Scientist: What surface does this antibody Fv cover on its target, a PDZ domain-containing protein from Acidobacteriota?

The target is: MPSYADSSDGLKLDGVREGSPAEKAGLKAGDKVVKLAGRDVRNVYDYTQALSEMKAGQEYEVEVLRDGQRLTFKITPAVRK

The starting design is: VH: EVQLVESGGGLVQPGGSLRLSCAASGFTFGKTSMHWVRQAPGKGLEWVAAIALLLRNTYYADSVKGRFTISADTSKNTAYLQMNSLRAEDTAVYYCSRIHDPNLTMVWGQGTLVTVSS VL: DIQMTQSPSSLSASVGDRVTITCRASQDISRFVAWYQQKPGKAPKLLIYSADKLESGVPSRFSGSRSGTDFTLTISSLQPEDFATYYCQQQNNYTTTFGQGTKVEIK

Predicted complex (target, then binder):
């Protein structure tokens, strides 16, 4: 089987808003999200399902593929709007 | 029921700016994503931009990168498209849409016309 | 970006004909395709989602199918109100690209 880095699976990030939870976590344009809040992310629907289970102000792990490496970051959705 | 209503369209000169709004009713922003899609007169549908609301990751078509900014204010239940450095080819009806909601069906607004002309 | 190559660009058919429109995705997008009908001056109307699921209120003469990266919209018996332009849209990511559209004209 190809490695996960060789797959089309995952959700690519094209950009993150300045000051957003994604930026503060260290996510960058070009990252491919492969796991979020304990859920494997193969596509946008896995991603949106993970979002539906997340709560503002709580810390979660996010795993991405960046330049062929799997990296893990901690992300906290904003409490304030 | 569930509605999306676009506003802010109008006539603007090349190089100008315009901000479009997409007001939602019948559901509350928070964890969904919002999209802008446009259609130039007599042409097909072109996806423009998206924002995933909770984590605020954003996406732009190459034709608008660096000129357009998508944003949202969940306290006002409204998404926005800030359009700068407008060009004649940006003339289109702009629709907003909710597409990737795990629990709710897709919704489209009725569109707002942007005309970029001297 | 994922390209959706839609064909044909246009077709003419008679009332009662079976009409088939296809989209081919440039990569695997699973079942995540929607089909829309658009009439002049109106917003697109959703017909089919998730490749083959009929939206509520849409007549059963509309159907969708998938074979690998090939997606098909079928109208089993064309009606006069079906003259419109049809679009596919891939929804496998947030850059939800559209096919070029197919104009269906009724003879």
């Amino acid at each position: 089987m190809p490695s996960y880095a060789d797959s089309s699976d995952g959700l690519k990030l094209d950009g993150v808003r300045e000051g957003s939870p994604a930026e503060k976590a260290g996510l960058k344009a070009g990252d491919k999200v492969v796991k979020l809040a304990g859920r494997d992310v193969r596509n946008v629907y896995d991603y949106t399902q993970a979002l539906s289970e997340m709560k503002a102000g709580q810390e979660y792990e996010v795993e991405v593929l960046r330049d062929g490496q799997r990296l893990t970051f901690k992300i906290t959705p904003a409490v304030r709007k | 029921e569930v509605q999306l209503v676009e506003s802010g369209g109008g006539l603007v000169q090349p190089g100008g700016s315009l901000r479009l709004s997409c007001a939602a009713s019948g559901f509350t922003f928070g964890k969904t994503s919002m999209h802008w899609v446009r259609q130039a007169p007599g042409k097909g549908l072109e996806w423009v931009a998206a924002i995933a609301l909770l984590l605020r990751n954003t996406y732009y078509a190459d034709s608008v990168k660096g000129r357009f900014t998508i944003s949202a204010d969940t306290s006002k239940n409204t998404a926005y498209l800030q359009m700068n450095s407008l060009r004649a080819e940006d003339t289109a009806v702009y629709y907003c849409s909710r597409i990737h909601d795990p629990n709710l069906t897709m919704v489209w607004g009725q569109g707002t016309l942007v005309t970029v002309s001297s | 970006d994922i390209q959706m190559t839609q064909s044909p660009s246009s077709l003419s058919a008679s009332v009662g004909d079976r009409v088939t429109i296809t989209c081919r995705a440039s990569q695997d997008i699973s079942r995540f395709v929607a089909w829309y009908q658009q009439k002049p001056g109106k917003a697109p109307k959703l017909l089919i989602y998730s490749a083959d699921k009929l939206e509520s209120g849409v007549p059963s003469r509309f159907s969708g199918s998938r074979s690998g990266t090939d997606f098909t919209l079928t109208i089993s018996s064309l009606q006069p109100e079906d003259f419109a332009t049809y679009y596919c849209q891939q929804q496998n990511n947030y850059t939800t690209t559209f096919g070029q559209g197919t104009k269906v004209e009724i003879k």

Colleague: Heavy-chain CDR-H2 lies along the target's Leu11 to Val16 strand and reaches Leu51, Ile75 and Pro77. CDR-H3 and the light chain cover the helix around Val44 and Tyr45. Numbering is sequential along each chain, and residues without a chain label are the target's. All structures and binding effects here are computed judgments from a structure prediction model, not measurements.

Scientist: What happens with heavy-chain Ala52 to Ile and Leu55 to Tyr, plus light-chain Thr95 to His?

Colleague: Predicted binding is much weaker, with no reliable placement on the target. Heavy-chain Leu55 in CDR-H2 normally rests against Leu51, Ile75 and Pro77. Tyrosine may crowd them, though either other replacement could contribute.

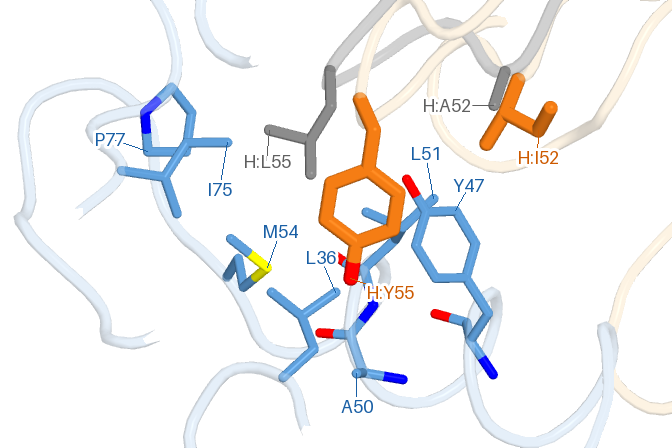
Heavy-chain Leu55 to Tyr and Ala52 to Ile are overlaid on the earlier pose, with old side chains gray, new ones orange, and target residues including Tyr47 and Leu51 blue. The close-ups each come from a single predicted structure, whose polar contacts are dashed; the description keeps to bonds found in a majority of the models.

Scientist: And heavy-chain Asn57 to Thr and Thr58 to Leu, with light-chain Asn93 to Gln?

Colleague: This variant is predicted to bind much more tightly and becomes the working design. Heavy-chain Thr57 keeps the hydrogen bond to Tyr47. Heavy-chain Leu58 lies against Gly15 and Val16, extending backbone pairing from Gly15 to Asp14, while light-chain Gln93 in CDR-L3 bonds to Gly10's backbone. Better pairing along the strand plausibly helps, but no replacement is isolated.

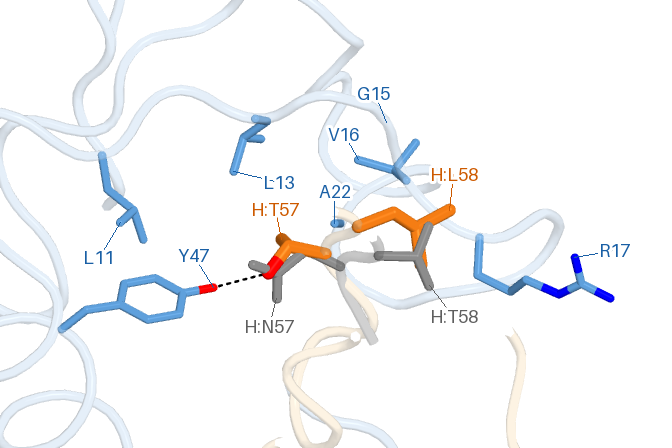
Heavy-chain Thr58 to Leu and Asn57 to Thr appear beside Gly15, Val16 and Tyr47.

Scientist: What about heavy-chain Tyr59 to Ser, with light-chain Gln27 to Ile and Tyr94 to Glu?

Colleague: They are predicted to impair binding greatly. Heavy-chain position 59 stops covering Leu11 and Leu13, light-chain position 27 loses its hydrogen bond to Ser8, and light-chain position 94 loses Tyr47. Small or charged side chains probably cover this nonpolar patch less well than rings.

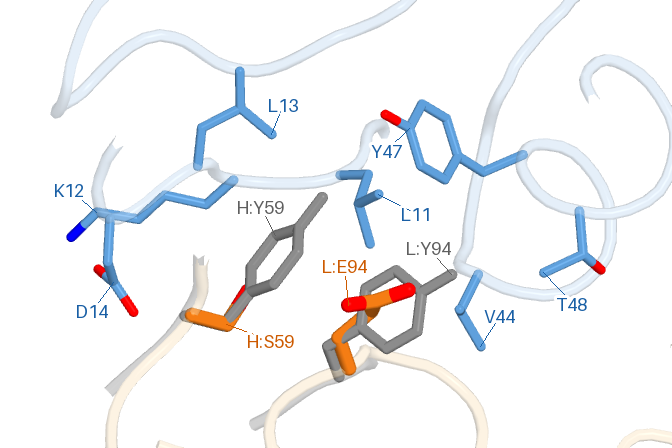
Light-chain Tyr94 to Glu and heavy-chain Tyr59 to Ser appear with Leu11, Leu13 and Tyr47.

Scientist: Heavy-chain Thr57 to Ser and Leu58 to Tyr, with light-chain Phe32 to Gly?

Colleague: Predicted binding is far weaker, and the complex is uncertain. Glycine removes the CDR-L1 ring that meets Tyr45, while both heavy-chain replacements alter residues along the target strand. Either disturbance could matter.

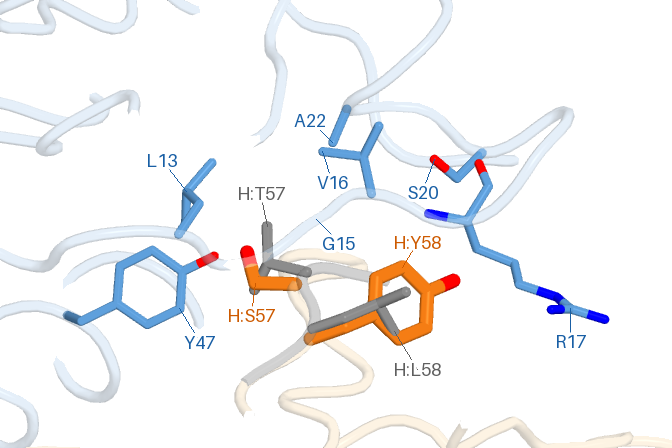
Heavy-chain Leu58 to Tyr and Thr57 to Ser are overlaid on the earlier pose near Leu13, Val16 and Tyr47.

Scientist: How about heavy-chain Leu55 to Glu and Pro102 to Val, with light-chain Tyr94 to Arg?

Colleague: The variant is predicted to bind much more weakly, without a dependable pose. In the working design, heavy-chain Leu55 sits among Leu36, Leu51, Met54, Ile75 and Pro77, and light-chain Tyr94 covers Leu11, Val44 and Tyr47. Burying charge at either site is probably costly.

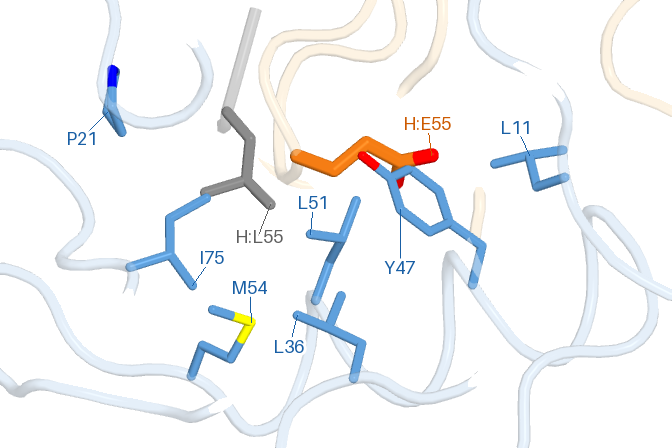
Heavy-chain Leu55 to Glu is overlaid on the earlier pose among Leu36, Leu51 and Ile75.

Scientist: And heavy-chain Leu54 to Phe with Leu58 to Ser?

Colleague: Predicted binding is much weaker. Heavy-chain Phe54 still touches Leu51 and Pro77, but heavy-chain Ser58 loses the backbone pairing, and heavy-chain Thr57 its bond to Tyr47. Leucine's side chain may help hold that backbone against the strand.

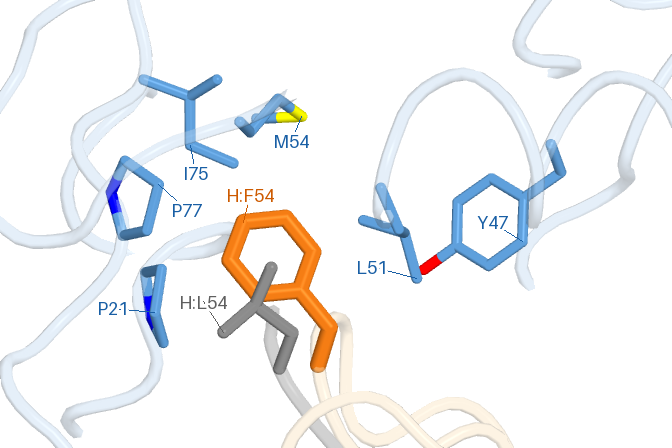
Heavy-chain Leu54 to Phe appears with Leu51 and Pro77.

Scientist: What of heavy-chain Leu54 to Val, Tyr59 to Ser and Leu104 to Val?

Colleague: Together they are predicted to impair binding severely. Heavy-chain Val54 retains Leu51 and Pro77, but heavy-chain Ser59 leaves Leu11 and Leu13, and heavy-chain Val104 in CDR-H3 no longer reaches Tyr45. The shorter side chains seem to bury too little surface.

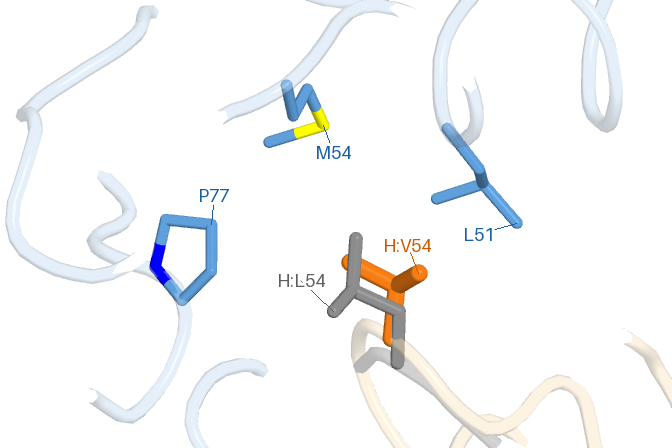
Heavy-chain Leu54 to Val is shown beside Leu51, Met54 and Pro77.

Scientist: Heavy-chain Leu54 to Ile and Leu104 to Gly, plus light-chain Gln91 to Leu?

Colleague: This variant is predicted to bind far more weakly. Heavy-chain Ile54 loses Pro77, heavy-chain Gly104 loses Tyr45, and light-chain position 91 still only grazes Val44. Heavy-chain Leu55 also slips from Leu36 and Met54, suggesting a looser fit in its pocket.

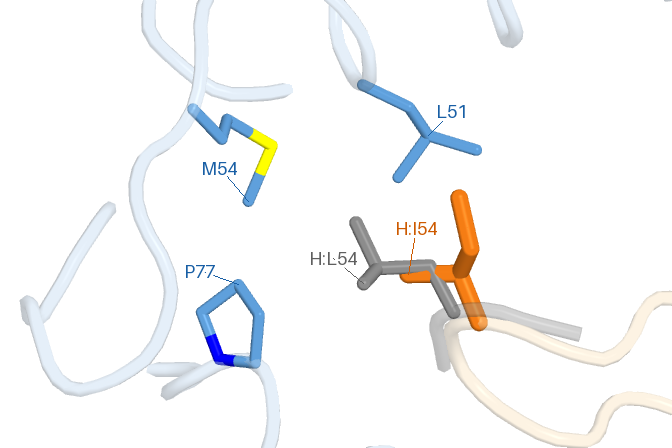
Heavy-chain Leu54 to Ile is drawn with Leu51, Met54 and Pro77.

Scientist: What about heavy-chain Leu58 to Met and Asp101 to Glu, with light-chain Tyr94 to Trp?

Colleague: Predicted binding is much weaker. The replaced residues' contacts don't explain it, since all three keep or add partners. The cost may be indirect: heavy-chain Leu55 loses Leu51 and Met54, and heavy-chain Thr57 loses its Tyr47 bond.

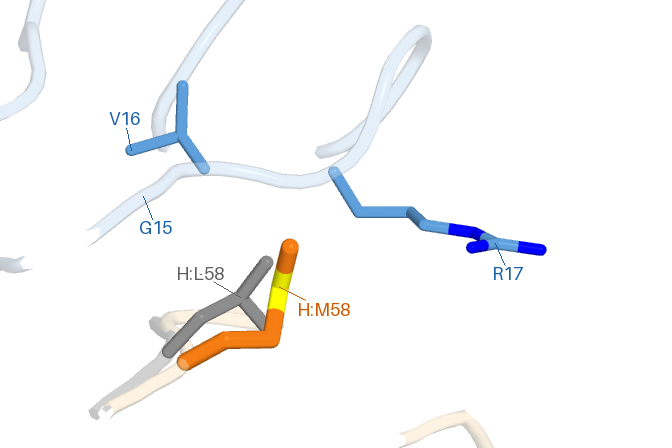
Heavy-chain Leu58 to Met appears beside Gly15, Val16 and Arg17.

Scientist: And heavy-chain Leu55 to Gly and Leu58 to Thr, with light-chain Asn92 to Pro?

Colleague: These are predicted to impair binding greatly. The antibody sits differently, and all three positions lose steady contact. Glycine cannot fill the pocket, and proline may disrupt the light-chain backbone bond to Val44.

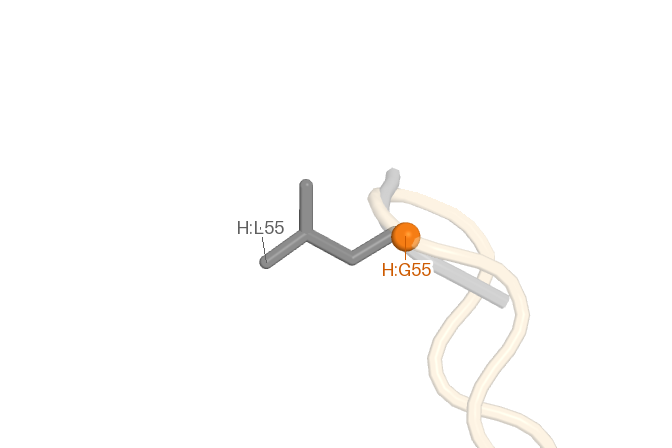
Heavy-chain Leu55 to Gly is shown with the old binder overlaid on the new pose, with no target residue near enough to draw.

Scientist: How do heavy-chain Arg56 to Gly and Asp101 to Leu fare?

Colleague: Predicted binding is stronger, and both enter the working design. Heavy-chain Gly56 keeps the backbone bond to Arg17 while removing a positive charge near Arg80. Heavy-chain Leu101 rests on Thr48, which aspartate only brushes. Reduced repulsion, added packing or both could account for the gain.

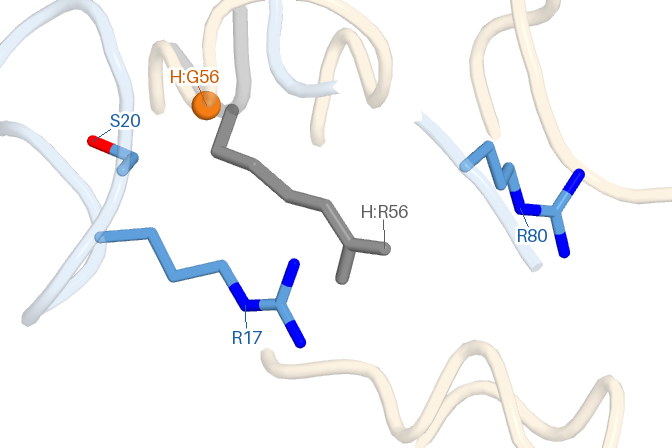
Heavy-chain Arg56 to Gly appears with Arg17, Ser20 and Arg80.

Scientist: Then heavy-chain Gly56 to Asp with Tyr59 to Ser?

Colleague: The variant is predicted to bind much more weakly. Heavy-chain Asp56 forms salt bridges with Arg17 and Arg80, but heavy-chain Ser59 gives up packing against Leu11, Lys12 and Leu13. Every variant carrying that serine so far fares badly, which implicates it without isolating it.

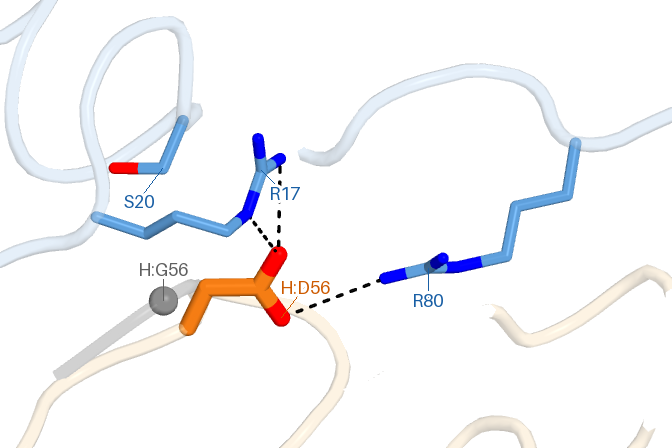
Heavy-chain Gly56 to Asp is drawn with Arg17, Ser20 and Arg80.

Scientist: Heavy-chain Gly30 to Phe and Leu104 to Trp, with light-chain Tyr94 to Glu?

Colleague: Predicted binding is far weaker. The new rings reach Arg80 and Val44 respectively, but light-chain Glu94 loses Tyr47, and heavy-chain Lys31 in CDR-H1 loses its hydrogen bonds to the Ser52 and Met54 backbones. Those losses may outweigh the extra packing.

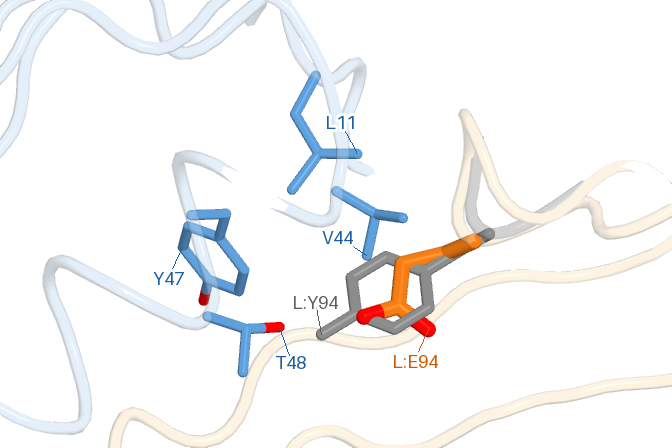
Light-chain Tyr94 to Glu appears beside Leu11, Val44 and Tyr47.

Scientist: What about heavy-chain Phe29 to Leu and Tyr59 to Arg?

Colleague: The pair is predicted to impair binding severely, leaving no trustworthy pose. Arginine probably substitutes poorly for the ring over Leu11 and Leu13. Heavy-chain Phe29 scarcely meets the target but might support its own loop.

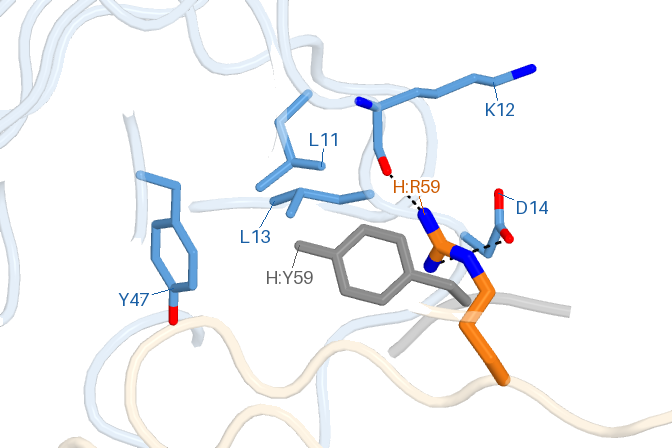
Heavy-chain Tyr59 to Arg is shown with Leu11, Lys12 and Leu13.

Scientist: And heavy-chain Thr28 to Gly with Leu55 to Thr?

Colleague: Predicted binding is much weaker. Heavy-chain position 28 is peripheral. Heavy-chain Thr55 gains a hydrogen bond to Tyr47 but keeps only Ile75 among its nonpolar partners, suggesting that a polar bond cannot make up for filling the pocket.

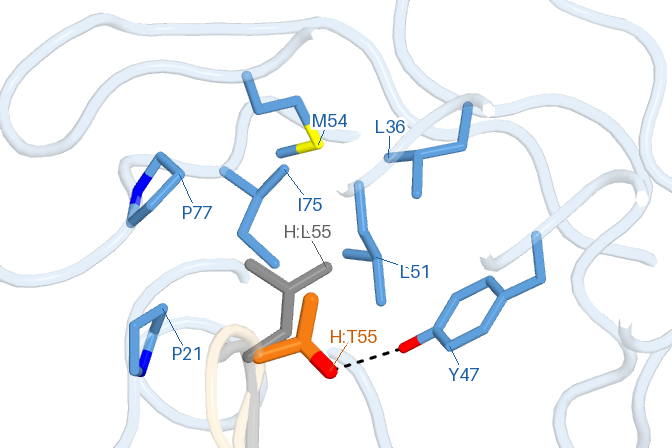
Heavy-chain Leu55 to Thr appears among Leu36, Tyr47, Leu51 and Ile75.

Scientist: Heavy-chain Leu58 to Phe and Leu101 to Phe?

Colleague: This variant is predicted to bind more weakly. Both rings keep the leucines' packing partners, but heavy-chain Phe58 loses the backbone bond to Asp14, and heavy-chain Thr57 its bond to Tyr47. Added bulk may shift the loop.

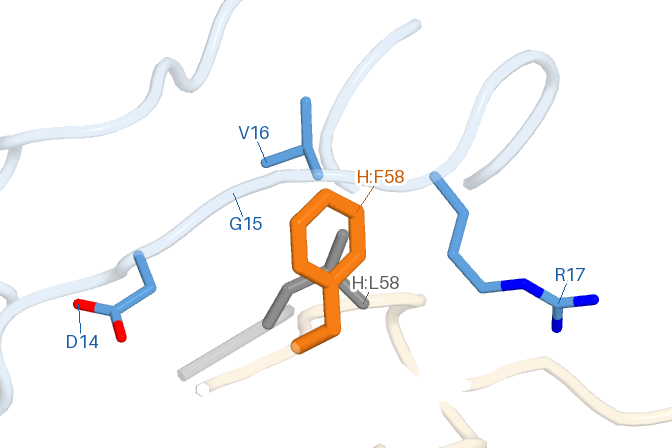
Heavy-chain Leu58 to Phe is drawn beside Asp14 through Arg17.

Scientist: What of heavy-chain Pro102 to Leu, with light-chain Gln93 to Met and Thr96 to Phe?

Colleague: They are predicted to improve binding and join the working design. Heavy-chain Leu102 gains a backbone hydrogen bond to Gln49, and heavy-chain Leu101 gains them to Thr48 and Gln49, perhaps because removing proline frees the backbone. Light-chain Met93 trades the Gly10 bond for packing against Asn43, and light-chain Phe96 newly reaches Val44. Their contributions cannot be separated.

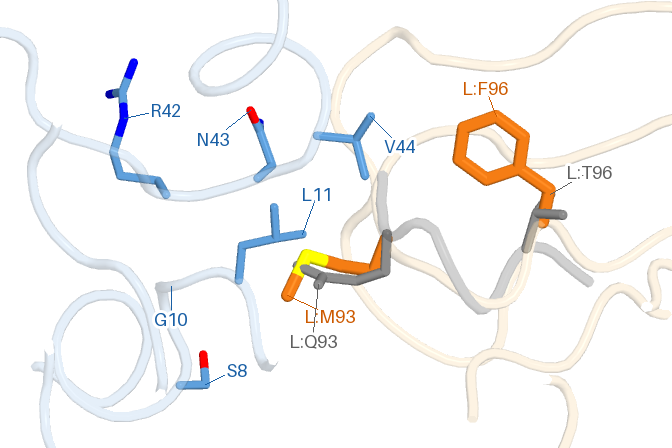
Light-chain Gln93 to Met and Thr96 to Phe appear with Gly10, Asn43 and Val44.

Scientist: And heavy-chain Phe29 to Ile and Leu58 to Trp, with light-chain Arg31 to Asn?

Colleague: Predicted binding is far weaker. Heavy-chain Trp58 keeps the strand contacts, and the other two positions lose only glancing ones. Heavy-chain Lys31, however, releases Ser52 and Met54, possibly because CDR-H1 changes shape.

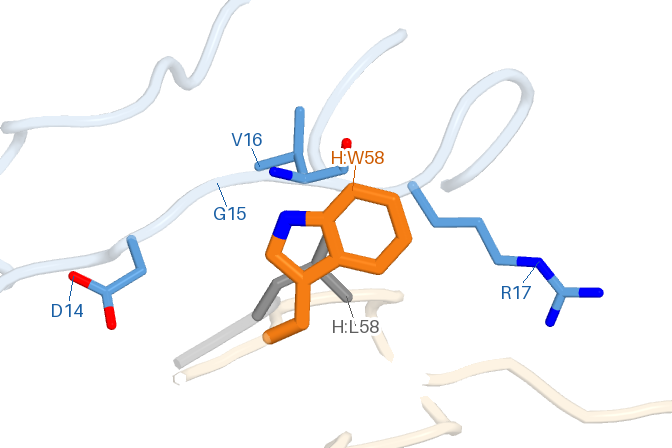
Heavy-chain Leu58 to Trp is shown beside Asp14 through Arg17.

Scientist: Which design is best overall?

Colleague: The working design with heavy-chain Gly56, Thr57, Leu58, Leu101 and Leu102, and light-chain Met93 and Phe96. It is predicted to bind much more tightly than the start, with a confidently modelled interface.

Its sequence is: VH: EVQLVESGGGLVQPGGSLRLSCAASGFTFGKTSMHWVRQAPGKGLEWVAAIALLLGTLYYADSVKGRFTISADTSKNTAYLQMNSLRAEDTAVYYCSRIHLLNLTMVWGQGTLVTVSS VL: DIQMTQSPSSLSASVGDRVTITCRASQDISRFVAWYQQKPGKAPKLLIYSADKLESGVPSRFSGSRSGTDFTLTISSLQPEDFATYYCQQQNMYTFTFGQGTKVEIK

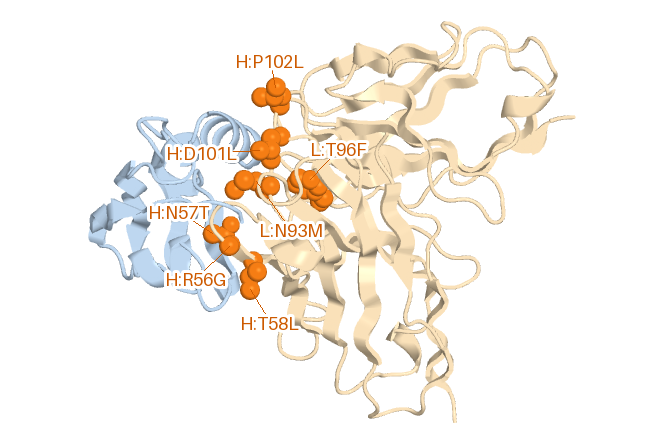
The whole complex shows the target in pale blue and the binder in pale orange, with side chains that differ from the start as orange spheres.

Scientist: What does this target want from a binder?

Colleague: The predictions favor a snug, largely nonpolar CDR-H2, although grouped replacements make each preference an inference. Heavy-chain Leu55 fills the pocket, with heavy-chain Leu54 beside it. Heavy-chain Thr57 bonds to Tyr47, heavy-chain Leu58 pairs with the strand, and heavy-chain Tyr59 covers Leu11 and Leu13.

Around that core, they favor glycine at heavy-chain 56 near the target's arginines, hydrogen bonds from heavy-chain Lys31, leucines at heavy-chain 101, 102 and 104 along the helix, and aromatic rings at light-chain 32, 94 and 96 around Val44 and Tyr45. They disfavor shrinking or charging the nonpolar anchors, and adding bulk at the expense of existing hydrogen bonds.